Researcher: The target is an X8 domain-containing protein from the 50 kb inversion clade of legumes, possibly just one domain of it: MAKSTSSLVFLFIFPLLLSCNNLGRNVKFAYGLEAQKSWCVAKPSSSDSTLENNIQYACSILGDCKMIQPGGSCFDPNNLLNHASVVMNQYYAFSGGNGWNCYFAGSGLIAVSDPSYDNCKYA

The starting binder is a nanobody, numbered sequentially along its chain: QVQLVESGGGLVQAGGSLRLSCAASGSLSSFDVVGWYRQAPGKERELVAAINIGGGKTYYADSVKGRFTISRDNAKNTVYLQMNSLKPEDTAVYYCAAPDRYVPKLYWGQGTQVTVSS

Co-folded model of the target and the binder:
């Protein structure tokens, strides 16, 4: 019961453990061995106005949010939480993936599993 | 406190070139991203190009790919936009901007006019 990949996390062989990372190719723990890829998503508790603002902000920085428009690969499910998460992550990845790049005034959440689905590929 | 100042705009004939500069009041390394934007009369402001300051990764709008190049010089705390093969459609006020690290806010410069005559 005690295995968190966490195991992550300290010495020998802890995972996340053998297979915890959704990068697939980086099976080592993040404790100083190699950087584990992470993503930025919106907190489920975020208000609609926060999510709308985050979308406008992230889209104004990167200029191309067609993926969350009708017909885009990330449009469905058509809700603010999904759309905000996609574009917040696009900004996070472009900016270097630092913790502060996912802050979004407290509305961002770091994910360590790839949130991509169907044709919607997170950057 | 943080200030961005654009320069290098002017009048140029179609097919010509200009280089815009965006000088930061402090160290460029305090920013994660700097972008160039433009606003033509009657249109919304649009992103033209962006650069990740740390790693140098770049983004370009489709309308300028192959013609414009964004770059940075950390020693001069300046981001550049090299604009080649200019078209009348590139006429706009050009702004540089950088996102805040913690809140969804951009810091904007005052803008520099680029006019491309046919």
């Amino acid at each position: 019961m005690a295995k968190s990949t966490s195991s992550l996390v300290f010495l020998f062989i802890f995972p996340l453990l053998l297979s915890c990372n959704n990068l697939g190719r980086n099976v080592k723990f993040a404790y100083g061995l190699e950087a584990q890829k992470s993503w930025c998503v919106a907190k489920p508790s975020s208000s609609d106005s926060t999510l709308e603002n985050n979308i406008q902000y992230a889209c104004s920085i990167l200029g191309d949010c067609k993926m969350i428009q009708p017909g885009g690969s990330c449009f469905d499910p058509n809700n603010l939480l999904n759309h905000a998460s996609v574009v917040m992550n696009q900004y996070y990845a472009f900016s270097g993936g630092n913790g502060w790049n996912c802050y979004f005034a407290g509305s961002g959440l770091i994910a360590v599993s790839d949130p991509s689905y169907d044709n919607c590929k997170y950057a | 406190q943080v200030q961005l100042v654009e320069s290098g705009g002017g009048l140029v004939q179609a097919g010509g070139s200009l280089r815009l500069s965006c000088a930061a009041s402090g160290s460029l390394s305090s920013f994660d991203v700097v972008g160039w934007y433009r606003q033509a009369p009657g249109k919304e402001r649009e992103l033209v190009a962006a650069i990740n300051i740390g790693g140098g990764k770049t983004y370009y709008a489709d309308s300028v790919k192959g013609r414009f190049t964004i770059s940075r010089d950390n020693a001069k705390n300046t981001v550049y936009l090299q604009m080649n093969s200019l078209k009348p459609e590139d006429t706009a006020v050009y702004y540089c901007a950088a996102p805040d690290r913690y809140v969804p806010k951009l810091y904007w410069g005052q803008g520099t006019q680029v006019t491309v005559s046919s």

How does it sit?

Modeller: Every structure and binding outcome here is a computed prediction, not a measurement. The nanobody covers a mostly helical surface. Its CDR2 gathers around target Phe94 and Ser95, while CDR1 Asp32 hydrogen-bonds to target Trp100 and Asn101. CDR3 lies against target Tyr57, Ile61 and Trp100, and framework Tyr37 bonds to the backbone of target Ser60. This design is our first reference.

Researcher: What happens in CDR2 with serine in place of Asn52 and serine in place of Gly54?

Modeller: The mutant ranks lower. Asn52 bonds to the backbone of target Phe94 and Ser95. The shorter Ser52 touches both but bonds only to Phe94, while Ser54 takes over the Ser95 bond, where glycine had no steady contact. Binder Asp32 and Tyr102 stop resting against target Trp100, which may be the cost, but neither mutation can be singled out.

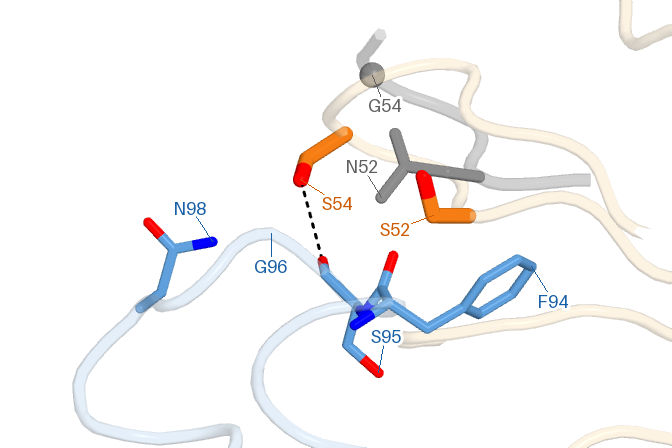
Serines in place of Asn52 and Gly54 near target Phe94, Ser95, Gly96 and Asn98, with old side chains gray, new ones orange and target residues blue. These views use one predicted model apiece and draw its polar contacts as dashes; the discussion ignores those that don't recur across predictions.

Researcher: And alanine in place of Pro99, in CDR3?

Modeller: Predicted affinity falls. Proline's ring touches target Tyr57, Ile61 and Tyr91, and the smaller alanine misses Tyr91. Binder Asp32 also trades target Trp100 for Tyr91. Reduced nonpolar contact is a possible cause, at least in this background.

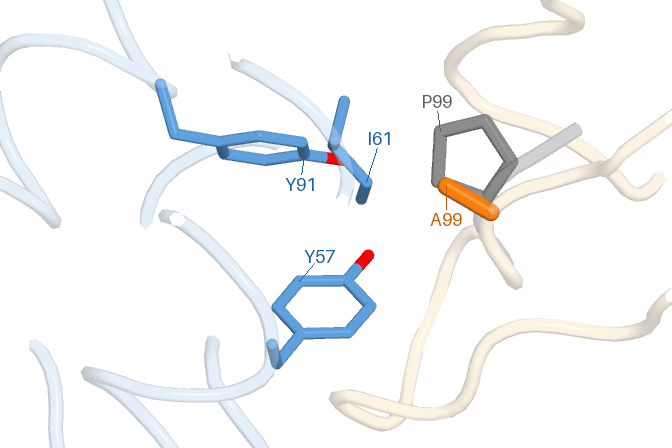
Alanine in place of Pro99, with target Tyr57, Ile61 and Tyr91.

Researcher: Suppose serine in place of Asn52 comes with alanine in place of Pro99.

Modeller: That pair comes out ahead in the prediction and becomes the reference. Ser52 again bonds to the backbone of target Phe94, and Ala99 touches only target Tyr57. Binder Val33 gains target Ile61, and Asp32 moves from target Trp100 to Tyr91. Since alanine alone is unfavorable, the positions appear to depend on each other; perhaps two smaller residues let the loops settle together.

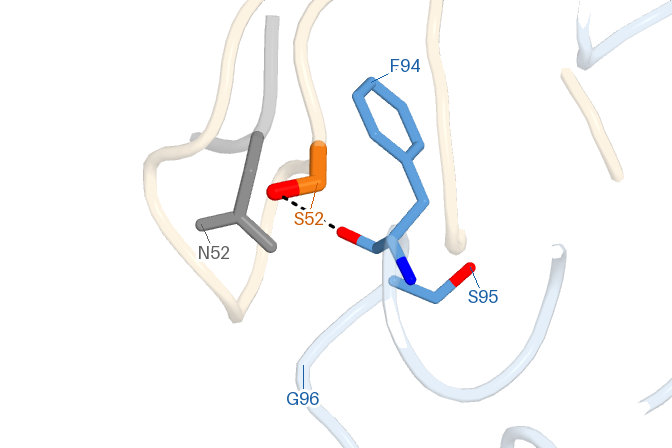
Serine in place of Asn52, with target Phe94, Ser95 and Gly96.

Researcher: What about serine in place of Gly54, with isoleucine in place of Val103 in CDR3?

Modeller: This mutant scores above the reference, and both mutations are carried forward. Where glycine only grazes target Ser95, the serine bonds to that residue's backbone and to target Asn98. Binder residue 103 merely brushes target Tyr57 and Ala105 either way. The new bonds are the likelier explanation, though neither mutation is tested alone.

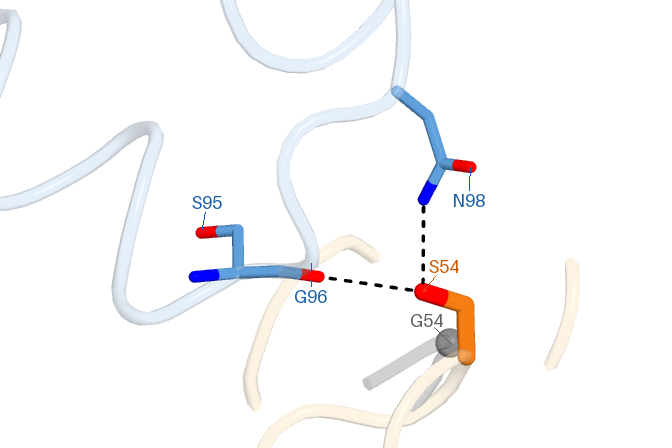
Serine in place of Gly54, with target Ser95, Gly96 and Asn98.

Researcher: How does proline in place of Ser52 fare?

Modeller: It ranks far lower. Proline has neither a hydroxyl nor a backbone NH to donate a hydrogen bond, and it loses target Phe94, keeping only Ser95. Binder Ser54 loses both its bonds and Lys57 leaves target Phe94, suggesting that the rigid ring displaces much of CDR2.

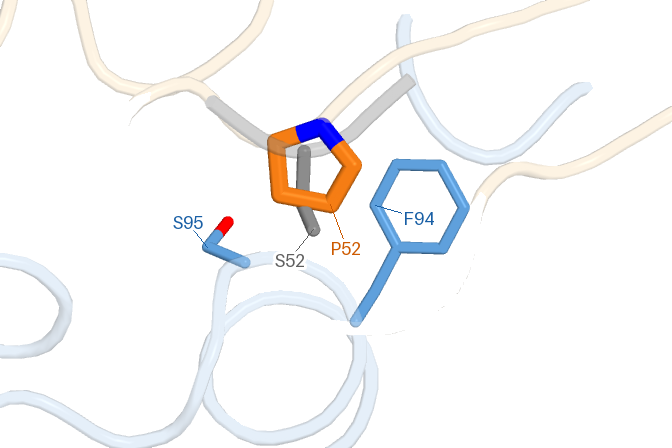
Proline in place of Ser52, with target Phe94 and Ser95.

Researcher: And asparagine in place of Ser52, restoring the original residue?

Modeller: Predicted affinity falls sharply. Asparagine now touches only target Ser95, without the backbone bonds it makes in the starting design. Binder Ser54 loses its bond to target Ser95, and Lys57 loses target Phe94. The longer side chain seems to fit poorly alongside the other retained mutations.

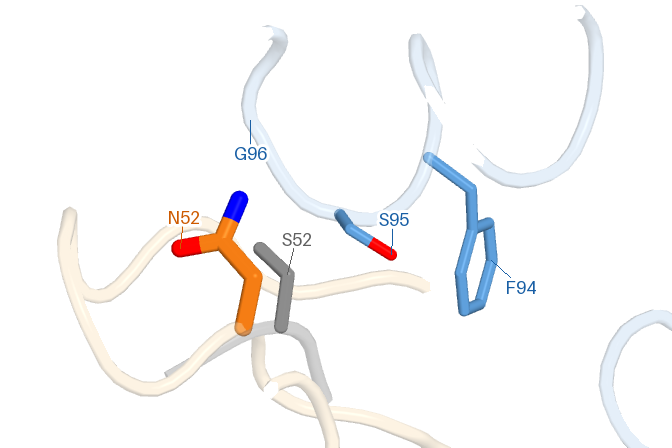
Asparagine in place of Ser52, with target Phe94, Ser95 and Gly96.

Researcher: What does asparagine in place of Gly55 do in CDR2?

Modeller: The score is essentially level, so the reference stands. Glycine has no steady contact, and asparagine only skims target Phe94 and Gly96. Binder Ser52 gains a bond to the backbone of target Ser95, without evident benefit. Position 55 appears peripheral.

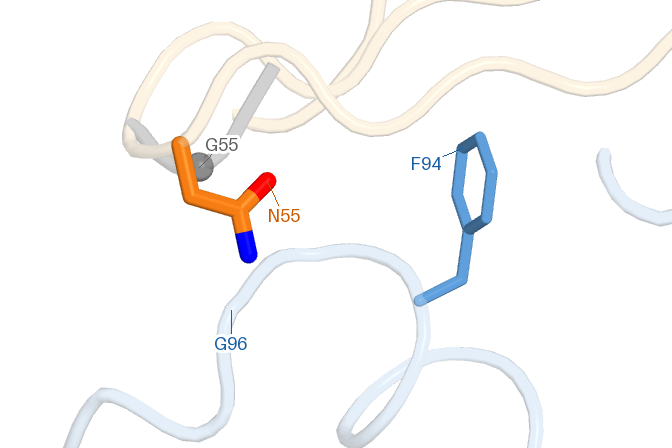
Asparagine in place of Gly55, with target Phe94 and Gly96.

Researcher: And glycine in place of Asp100, in CDR3?

Modeller: The two rank about equally, and aspartate stays. This residue bonds to target Tyr57 through its own backbone, which glycine does too, so the acidic side chain looks dispensable.

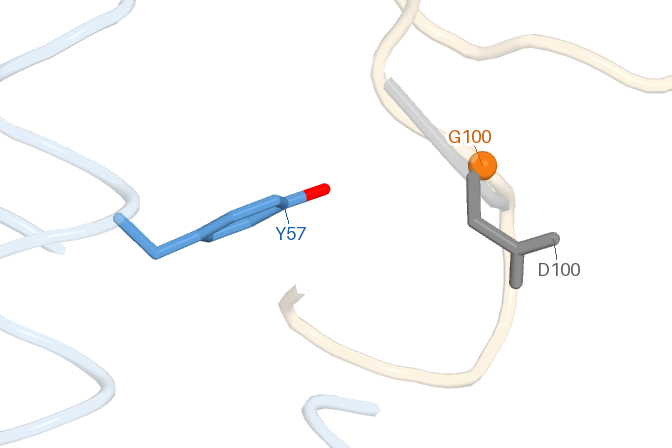
Glycine in place of Asp100, with target Tyr57.

Researcher: Take isoleucine in place of Asp32 in CDR1, with tryptophan in place of Ile51 in CDR2.

Modeller: The mutant is far inferior by the score. The prediction cannot place it reliably, so its contacts are unknown. Isoleucine cannot reproduce the side-chain bonding of Asp32, which engages target Tyr91 and Asn101. Ile51 hardly meets target Phe94, and a bulky tryptophan there might distort the loop. Either mutation could be responsible.

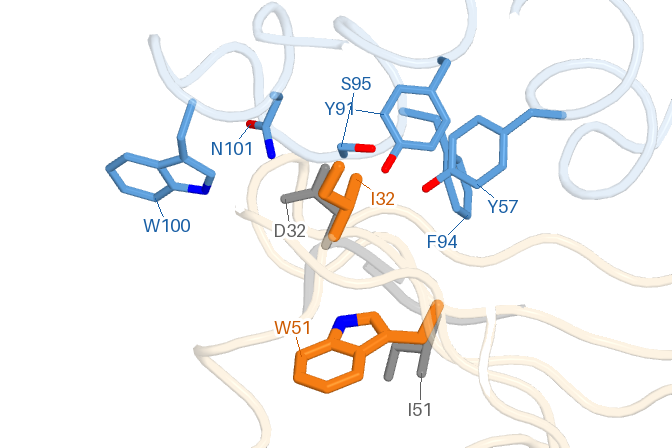
Isoleucine in place of Asp32 and tryptophan in place of Ile51, laid onto the reference pose, with target Tyr57, Tyr91, Phe94, Ser95, Trp100 and Asn101.

Researcher: What about tryptophan in place of Lys57, in CDR2?

Modeller: It scores far below the reference, and no dependable binding arrangement emerges. Lysine's slender, flexible chain lies against target Phe94. A broad, rigid indole may not fit there, though no contacts are available to confirm that.

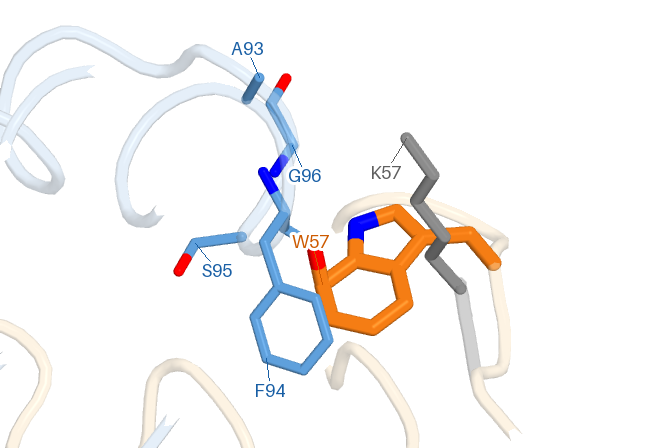
Tryptophan in place of Lys57, with target Ala93, Phe94, Ser95 and Gly96.

Researcher: And asparagine in place of Tyr59, also in CDR2?

Modeller: Predicted affinity rises, making this the reference. Tyrosine rests against target Gly63 and Phe94. Asparagine keeps Phe94 and adds a bond to the backbone of target Leu62, while binder Lys57 gains one to the backbone of target Ala93. Binder Asp100 loses its bond to target Tyr57. A compact amide seems to suit this exposed backbone better than a ring.

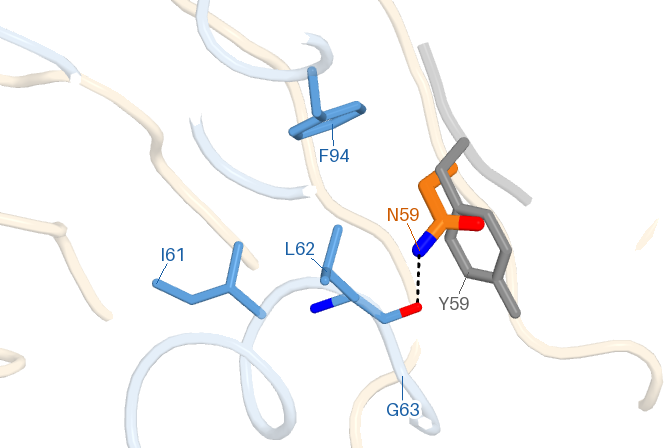
Asparagine in place of Tyr59, with target Ile61, Leu62, Gly63 and Phe94.

Researcher: Consider tryptophan in place of Ser54 with threonine in place of Asn59.

Modeller: That comes out far behind in the prediction. Trp54 leans on target Trp100 but gives up serine's bonds to target Ser95 and Asn98. Thr59 keeps target Phe94 but loses the Leu62 bond. New bonds elsewhere apparently fail to compensate, and the loss cannot be divided between the mutations.

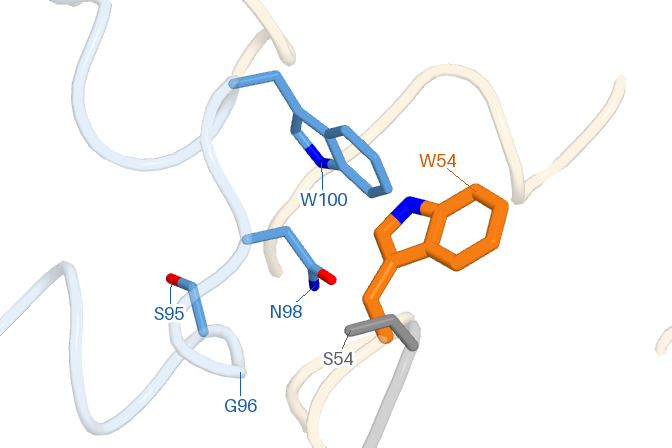
Tryptophan in place of Ser54, with target Ser95, Gly96, Asn98 and Trp100.

Researcher: What of valine in place of Ser52 with phenylalanine in place of Asp100?

Modeller: The score hardly moves, and neither is kept. Valine still touches target Phe94 and Ser95 without serine's hydrogen bond. Asp100 only grazes target Tyr57 and Tyr91, and phenylalanine finds no steady partner. Unless the mutations offset each other, a compact fit at binder position 52 may matter more than the hydroxyl.

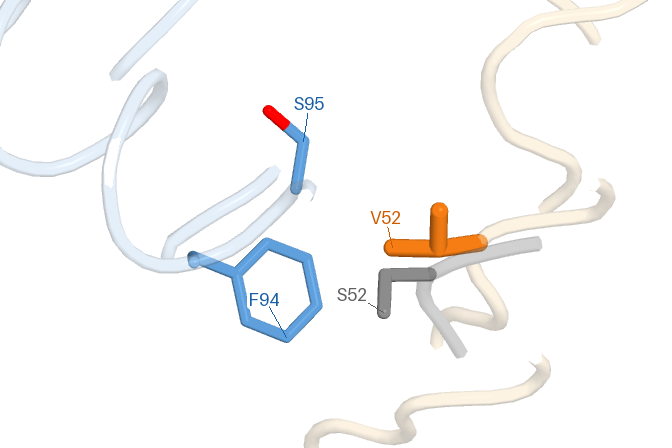
Valine in place of Ser52, with target Phe94 and Ser95.

Researcher: And glutamine in place of Ala50 in CDR2, with phenylalanine in place of Tyr102 in CDR3?

Modeller: The mutant ranks much lower. Gln50 keeps target Phe94 and adds a bond to the backbone of target Ile61, but binder Tyr37 shifts from target Ser60 to Ile61. Phe102 scarcely reaches target Tyr103 and loses tyrosine's backbone-to-backbone bond with target Ala105. That bond does not involve the missing hydroxyl, so the binder may have shifted, through either mutation.

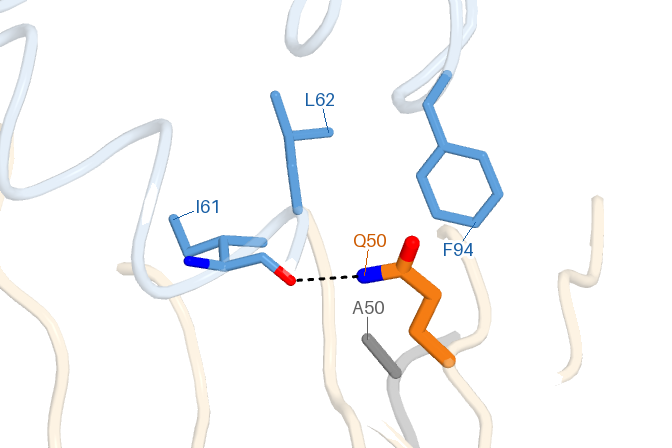
Glutamine in place of Ala50, with target Ile61, Leu62 and Phe94.

Researcher: How about glutamate in place of Asp32?

Modeller: It is inferior by the score. Glutamate keeps aspartate's bonds to target Tyr91 and Asn101, so the local contacts do not explain this. Binder Ser54 does lose its bond to target Asn98, perhaps because the longer acid nudges the pose.

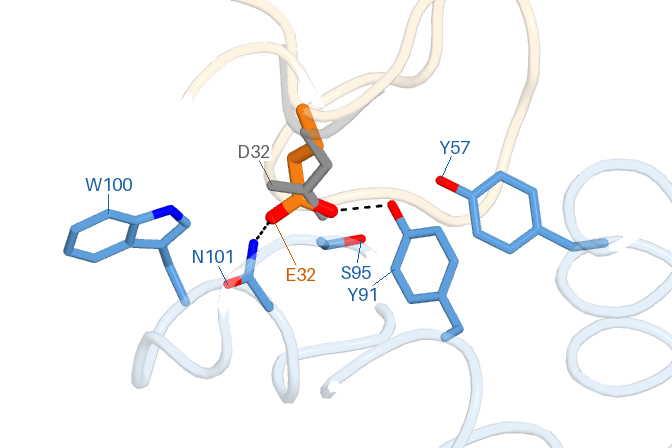
Glutamate in place of Asp32, with target Tyr57, Tyr91, Ser95, Trp100 and Asn101.

Researcher: Which design is best overall?

Modeller: The one carrying Ser52, Ser54, Asn59, Ala99 and Ile103. It ranks far above the start, and its interface is predicted with confidence: QVQLVESGGGLVQAGGSLRLSCAASGSLSSFDVVGWYRQAPGKERELVAAISISGGKTNYADSVKGRFTISRDNAKNTVYLQMNSLKPEDTAVYYCAAADRYIPKLYWGQGTQVTVSS

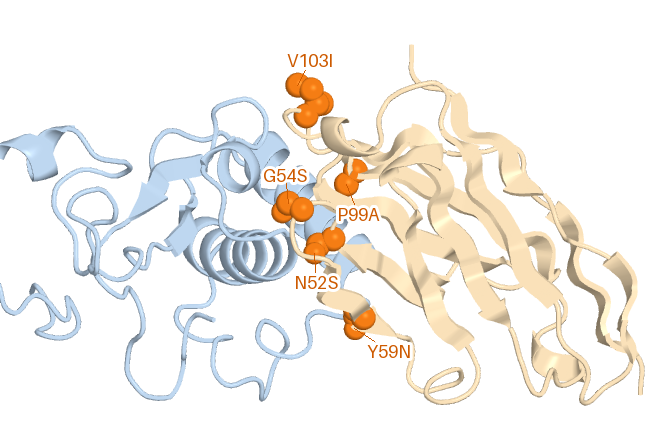
The final complex, with the target pale blue, the binder pale orange and side chains that differ from the start as orange spheres.

Researcher: So what does this target want from a binder?

Modeller: The predictions favor compact CDR2 residues that surround target Phe94 and bond to nearby backbone. That means a small residue at 52, serine at 54 for target Ser95 and Asn98, and asparagine at 59 for target Leu62, alongside Ala50 and the slender Lys57. In CDR1 they prefer aspartate at 32, facing target Tyr91 and Asn101.

In CDR3, Ala99, Pro104 and Leu106 offer nonpolar surface to target Tyr57, with alanine favored only alongside Ser52. Binder Arg101 meets target Trp100, Tyr102 holds target Tyr103 and Ala105, and framework Tyr37 holds target Ser60. Binder positions 55 and 100 look tolerant.

The predictions argue against proline at 52, asparagine there once the other mutations are in, glutamate at 32 and tryptophan at 57. Larger residues at 50, 51 and 54 are suspect too, though each appears only in a double mutant.